Student: How does a small helical binder hold on to a site where oily methionine, leucine and aromatic side chains lie among polar and charged ones? The target is nucleoside-diphosphate kinase from Traorella.

Target: MKYKTLMILKPECYEWHIADDIQTMLKDHGYHIDSQKEVIIDMKVMQVFLMHYKEAIDKLGADFNFVGKLFNSYYFHGPHKINVMCISSDSELIEDTRKLIGATNPQKAEPDTIRALFSKDSMELAEKENRLIKNCIHASDSRQNANKELELWKDYL

Starting binder: GLTEEEKAMKKEEKRAKKYAKQQLKILRDSSVDEDDLEAAFDSVLRNIATAILLVAYKFPPHDAEKLFRKFSKEAYAIRDEKRRRSQ

Predicted structure:
Amino acid sequence: MKYKTLMILKPECYEWHIADDIQTMLKDHGYHIDSQKEVIIDMKVMQVFLMHYKEAIDKLGADFNFVGKLFNSYYFHGPHKINVMCISSDSELIEDTRKLIGATNPQKAEPDTIRALFSKDSMELAEKENRLIKNCIHASDSRQNANKELELWKDYL
Amino acid sequence: GLTEEEKAMKKEEKRAKKYAKQQLKILRDSSVDEDDLEAAFDSVLRNIATAILLVAYKFPPHDAEKLFRKFSKEAYAIRDEKRRRSQ
Repeated sequence: MKYKTLMILKPECYEWHIADDIQTMLKDHGYHIDSQKEVIIDMKVMQVFLMHYKEAIDKLGADFNFVGKLFNSYYFHGPHKINVMCISSDSELIEDTRKLIGATNPQKAEPDTIRALFSKDSMELAEKENRLIKNCIHASDSRQNANKELELWKDYL
Repeated sequence: GLTEEEKAMKKEEKRAKKYAKQQLKILRDSSVDEDDLEAAFDSVLRNIATAILLVAYKFPPHDAEKLFRKFSKEAYAIRDEKRRRSQ
């Protein structure tokens, strides 16, 4: 039985030329890239990101700043590229991939995690620039969200 | 006849358009100083995009792209015109 999760290489992976290195690290840890698509972010993709971040947006109460930060991170000064990936393993992978990726704040990510090795950003700089943190990669945080996110992004896989 | 949901979407879209026009006026009235103009342009473009995306969030319609393209094109035109005047 295969277990699947959604991962997204964020625009900074292409800005910093680390997309291939991150994919190699995933493969070296035994994960398979079942499908992937490099996508140029347009307004339709931005609408998918609104649903992707729905919980965060709802928690902040339709906060104008969150959607503005999303625009600043993924649309402004474009075009920006992402890679939408379906990642699989023969064993449950949600916790292990989250451990491999590391903490949201790269400055707090454990050594040898993707975010510790590759991210050049900090929470302080992201806040100063009114944008989302550049932490390289998204992975689903639960089985439920993996299923939801794989369905949400299906046209880009 | 429009459904109640379609009427609500059009009302919110109209509010977003009015807000976008107000933002373009702010940009049009801004200083021609290069740093102030670029800061005003960045802020105006973000505010317009955010307002349109919030309509799309409430009513997942596909025309956010068309609406944003309309106002962003005008914002670029205003900034480019003001840059030429300041040369």

Tutor: It has to cover the oily surface while leaving the polar groups with water or another partner. Every structure and binding effect we discuss is inferred by computation, not observed. Each candidate alters the best binder design so far and is compared with it.

Student: What happens with L54->V, in the binder's second helix?

Tutor: The calculation disfavors it. Leucine only grazes target V67, and with the shorter, branched valine there is no reliable placement for the binder. So faint a contact hardly explains the result.

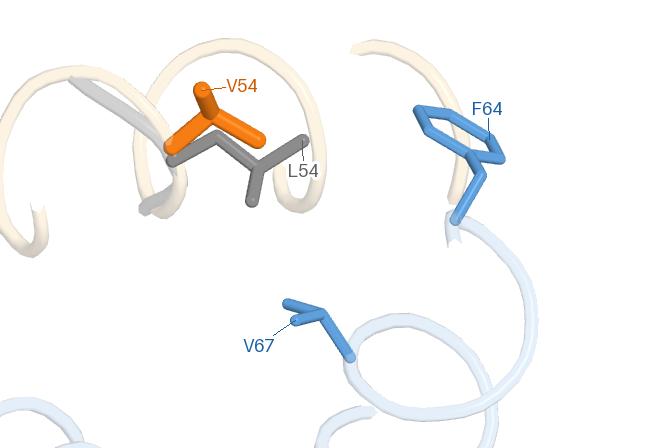
L54->V overlaid on the earlier pose near target F64 and V67, with the old side chain gray, the new one orange and target residues blue. These views use one predicted model apiece and draw its polar contacts as dashes; the discussion ignores those that don't recur across predictions.

Student: And Y57->I, further along that helix?

Tutor: It is predicted to destabilize the complex. Tyrosine lies against target L50, K54 and I57 and hydrogen-bonds to K54 and D58. Isoleucine has neither its reach nor its hydroxyl, which may be why the pose becomes uncertain.

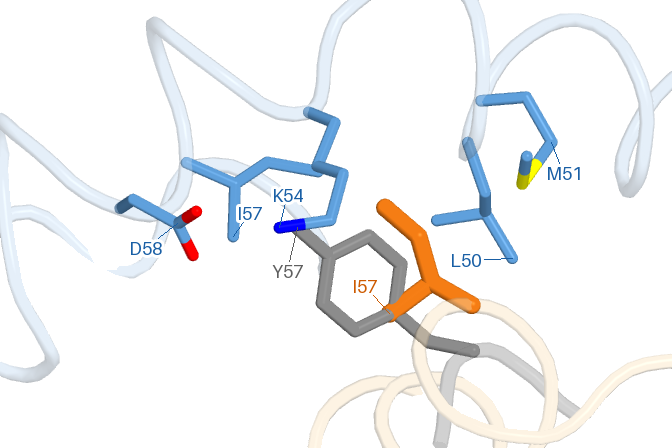
Y57->I beside target L50, M51, K54, I57 and D58.

Student: How does E65->P fare in the third helix?

Tutor: It is disfavored. Glutamate touches target M43 but sits near the like charge of target D42. Proline removes that charge, yet no dependable pose emerges, perhaps because it lacks the backbone NH that helices rely on.

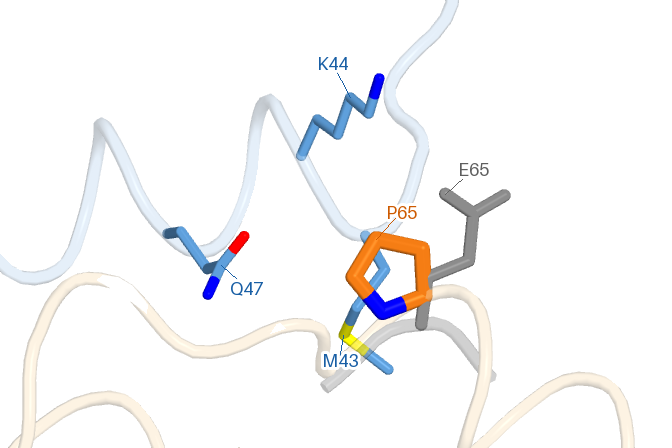
E65->P with target M43, K44 and Q47.

Student: What about A56->L, in the second helix?

Tutor: The prediction is a less stable complex. Alanine rests against target Q47, and with leucine the binder finds no convincing position. There may be little spare room here.

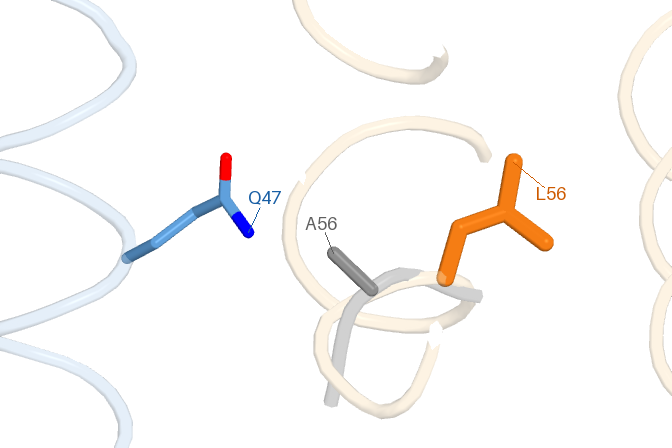
A56->L overlaid on the earlier pose by target Q47.

Student: And A56->K?

Tutor: The calculation disfavors lysine too, and the pose is again unresolved. An oily and a charged replacement both do worse than alanine, suggesting that size matters beside target Q47.

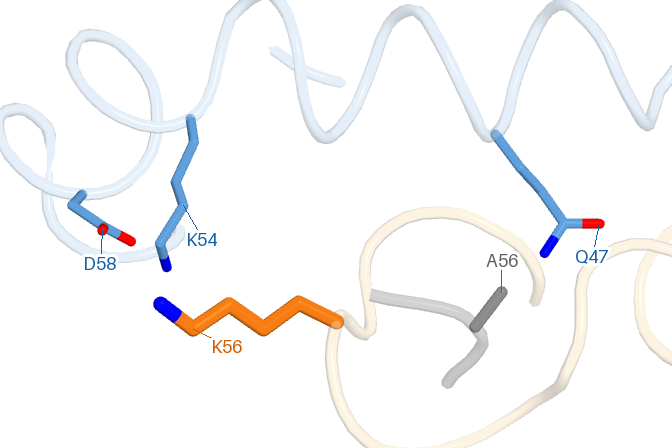
A56->K overlaid on the earlier pose with target Q47, K54 and D58.

Student: What if R46->Q in the second helix comes with F68->V in the third?

Tutor: Predicted stability is about unchanged. Arginine lies along target G68, F71 and N72; glutamine gives up F71 but hydrogen-bonds to target N130. Phenylalanine meets target M43, F71 and Y75, while valine retains only M43. The binder shifts, gaining hydrogen bonds through its D42 and T50, as its L53 leaves target M43 and M46. Polar gains may offset lost packing. The starting binder remains the best design so far.

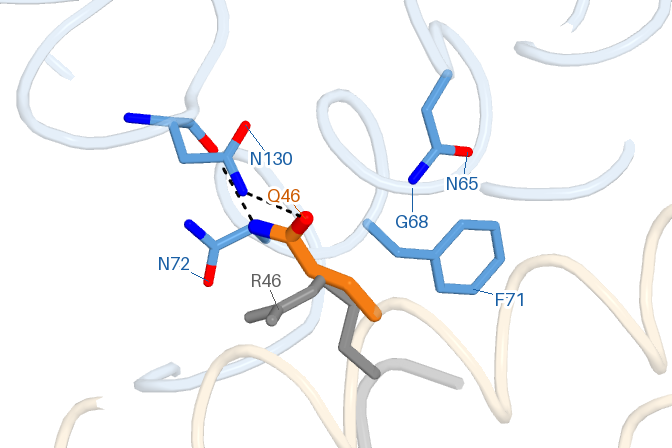
R46->Q among target N65, G68, F71, N72 and N130.

Student: What does L45->W do in the second helix?

Tutor: It is predicted to destabilize the complex. Leucine fits against target F71 and F76. Aromatic neighbors can suit tryptophan, but here no trustworthy pose results, possibly because its rigid rings are too bulky.

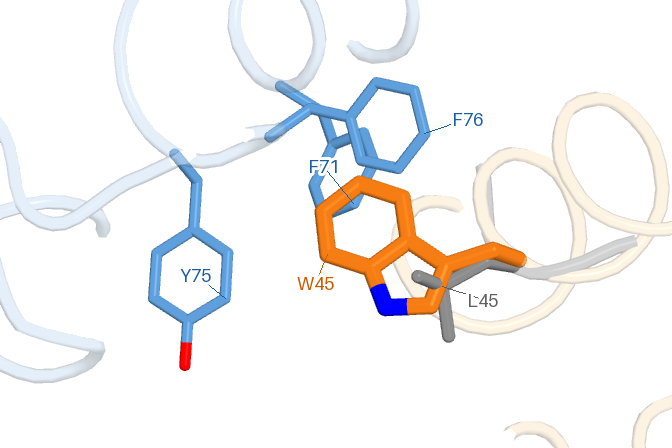
L45->W overlaid on the earlier pose near target F71, Y75 and F76.

Student: How about T50->A in the second helix together with E65->D?

Tutor: The pair is disfavored. Threonine touches target V67 and glutamate touches target M43. With both shortened, the binder's placement is doubtful, and we cannot tell which swap is responsible.

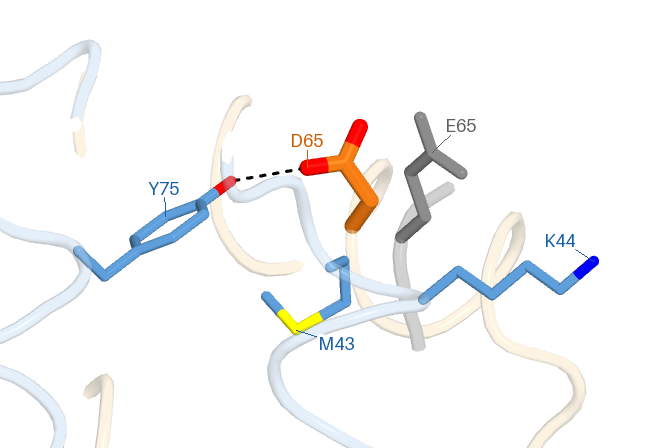
E65->D near target M43, K44 and Y75.

Student: And E65->D together with F68->W?

Tutor: The calculation strongly favors this candidate, and both swaps enter the best design so far. Aspartate still touches target M43, but its charge is no longer close to target D42. Tryptophan keeps phenylalanine's contacts with target M43, F71 and Y75 and adds a hydrogen bond to Y75, as its ring NH allows. Binder Y57 also gains a hydrogen bond to the backbone of target K54, and the backbone of binder A64 gains one to target Q47. Less repulsion and better polar pairing could both help, but neither swap is tested alone.

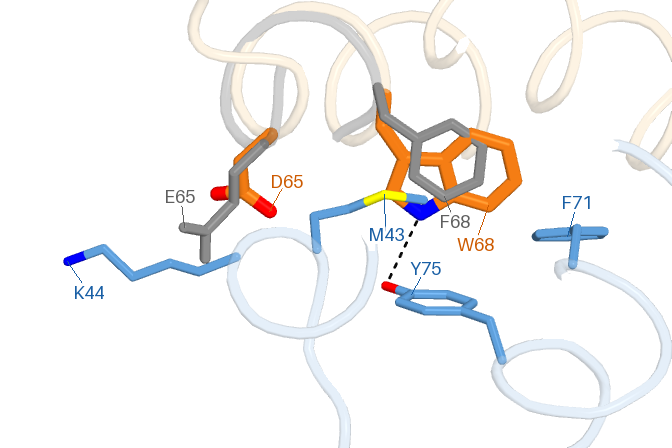
F68->W and E65->D with target M43, K44, F71 and Y75.

Student: From there, what about A49->P with L53->V, both in the second helix?

Tutor: They are predicted to destabilize the complex greatly. Alanine meets target F71, and leucine sits among target M43, M46, L50 and V67. The candidate has no credible pose. Proline could bend the helix and valine could underfill the oily patch, but their effects are entangled.

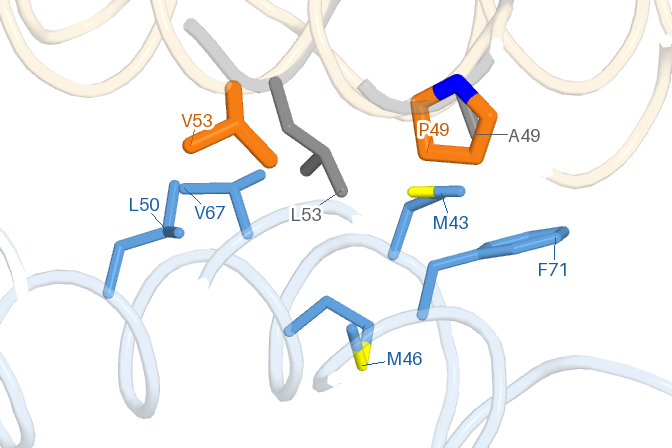
L53->V and A49->P overlaid on the earlier pose with target M43, M46, L50, V67 and F71.

Student: What does A49->G do alone?

Tutor: It is predicted to stabilize the complex, so it joins the best design so far. Glycine only brushes target F71, which binder L53 now reaches and binder R46 leaves. Binder A64 gains contact with target M43, and the backbone of binder P60 hydrogen-bonds to target Q47. Glycine usually costs helix stability, but losing the methyl may let the helix settle more snugly.

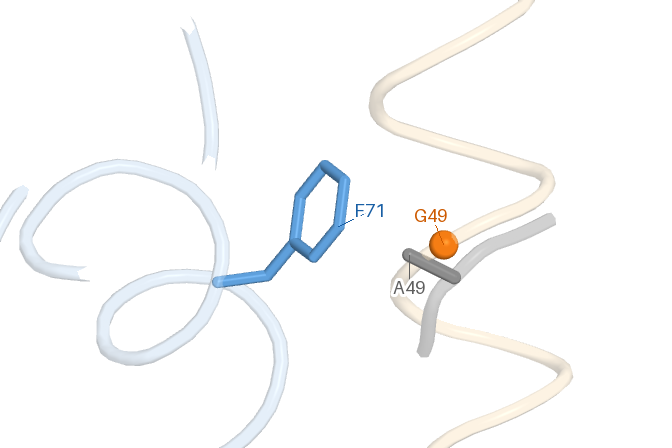
A49->G next to target F71.

Student: How does Y57->M compare?

Tutor: The calculation disfavors it. Methionine keeps target L50 and I57 and reaches V67, but loses tyrosine's hydrogen bonds to target D58 and the K54 backbone. Binder P60 and A64 lose contacts too. As with isoleucine, oily packing alone seems insufficient here.

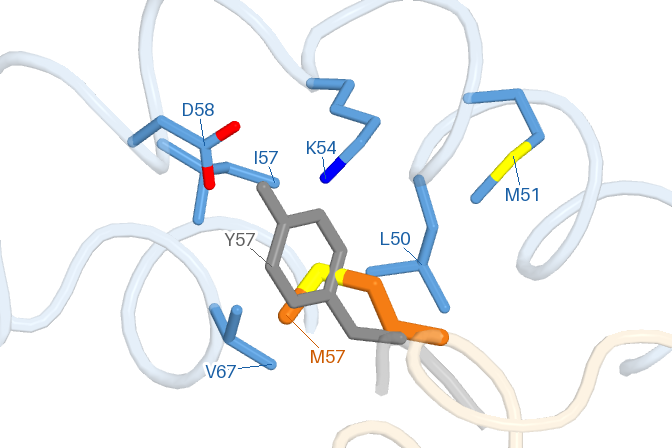
Y57->M among target L50, M51, K54, I57, D58 and V67.

Student: And R46->M combined with Y57->M?

Tutor: A large destabilization is predicted. Arginine now lies on target N72 and F76; its replacement keeps N72 but trades F76 for G68, K69 and N130, a largely polar setting for methionine. Binder position 57 again lacks its hydrogen bonds, and binder D42 leaves target F76. Despite new contacts from binder D65 and W68, the drop exceeds that of Y57->M alone, suggesting that R46->M adds a cost.

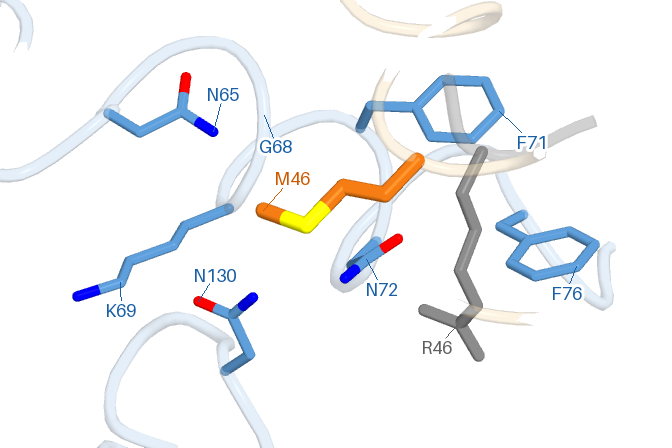
R46->M with target N65, G68, K69, F71, N72, F76 and N130.

Student: What about T50->V?

Tutor: It is disfavored. Threonine now rests on target G68, and the similarly shaped valine keeps that contact and adds target F71. Binder R46 exchanges target N72 for F71. These contacts give no clear explanation, though threonine's hydroxyl may suit the partly polar surroundings.

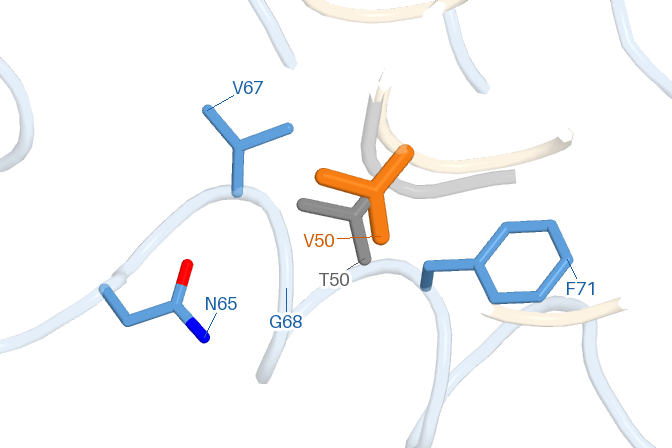
T50->V near target N65, V67, G68 and F71.

Student: And A56->D?

Tutor: The calculation strongly disfavors it. With aspartate replacing the methyl against target Q47, no pose is well supported. That fits the crowding inferred from leucine and lysine, and shielding a carboxylate from water could add a penalty.

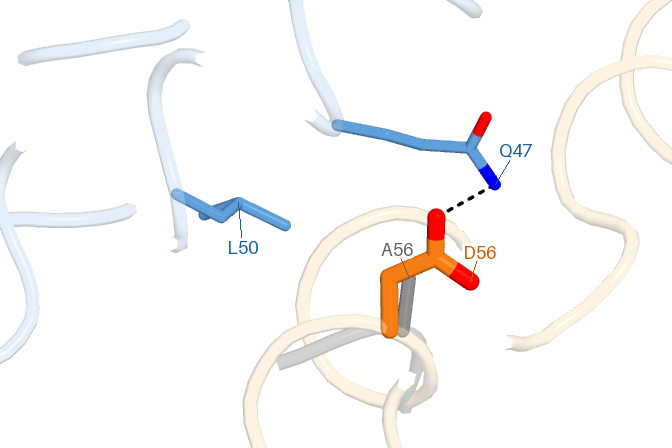
A56->D beside target Q47 and L50.

Student: What happens with L53->V by itself?

Tutor: The complex is predicted to be much less stable. Valine still touches target M43, L50, V67 and F71 but no longer reaches M46. Binder P60 loses target M51, binder A64 loses target M43, and binder Y57 bonds to the side chain of target K54 instead of its backbone. Leucine's extra length seems to fill the patch and seat its neighbors.

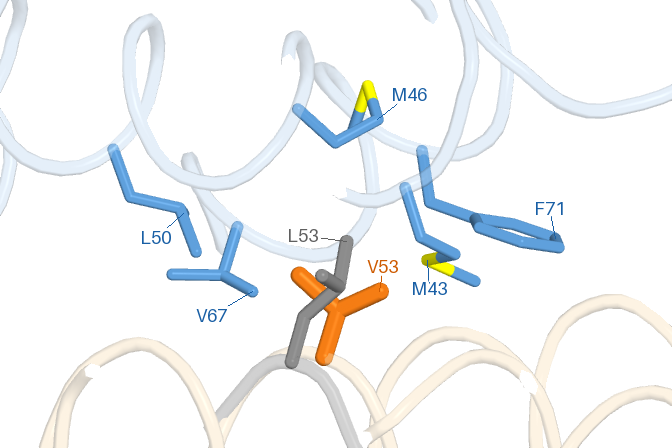
L53->V among target M43, M46, L50, V67 and F71.

Student: How about D42->Q with T50->A, both in the second helix?

Tutor: This pair is strongly disfavored by the calculation. Glutamine keeps aspartate's contact with target F76, while alanine turns threonine's packing against target G68 into glancing contacts with V67, G68 and F71. Binder L53 loses target M43, and hydrogen bonds to target Q47 and the K54 backbone disappear. The helix may sit more loosely, but neither swap can be blamed alone.

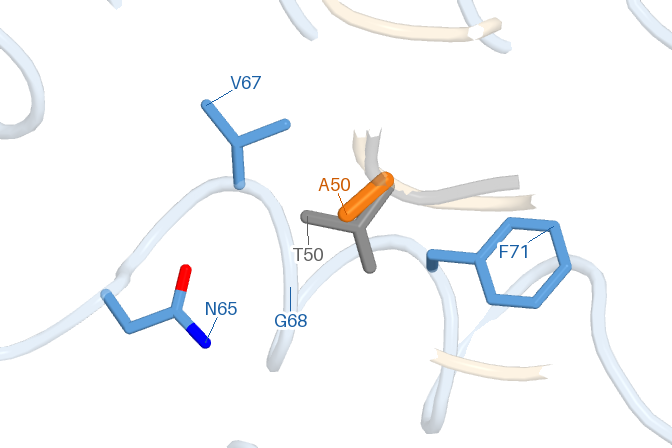
T50->A with target N65, V67, G68 and F71.

Student: Which design comes out best overall?

Tutor: The one carrying A49->G, E65->D and F68->W. The calculation strongly favors it over the start and models its interface with confidence.

Final binder: GLTEEEKAMKKEEKRAKKYAKQQLKILRDSSVDEDDLEAAFDSVLRNIGTAILLVAYKFPPHDADKLWRKFSKEAYAIRDEKRRRSQ

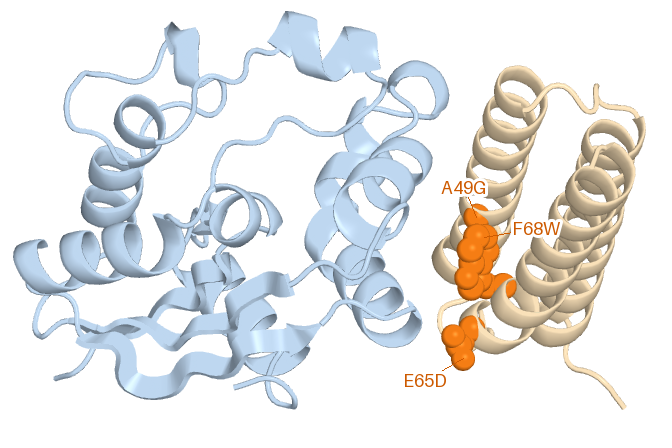
The final complex, with the target pale blue, the binder pale orange and side chains differing from the start as orange spheres.

Student: So what does this target want from a binder?

Tutor: The predictions favor an oily center with polar anchors around it. Binder L53 supplies a long hydrophobic side chain for target M43, M46, L50, V67 and F71. Binder Y57 combines a ring against target L50 and I57 with hydrogen bonds to K54 and D58. Binder W68 covers target M43 and F71 and bonds to Y75, and is favored in combination with the short acid at binder position 65.

They also favor small residues at close approaches: binder G49 by target F71, and binder A56 by target Q47, which hydrogen-bonds to the backbone of binder P60, H62 and A64. Binder D42, L45 and R46 cover target F76, while binder T50 and L54 rest on target G68 and V67, respectively.

On the binder, the predictions argue against bulk at 45, anything larger than alanine at 56, valine at 50, 53 or 54, a purely oily side chain at 57, and proline in the contacting helices.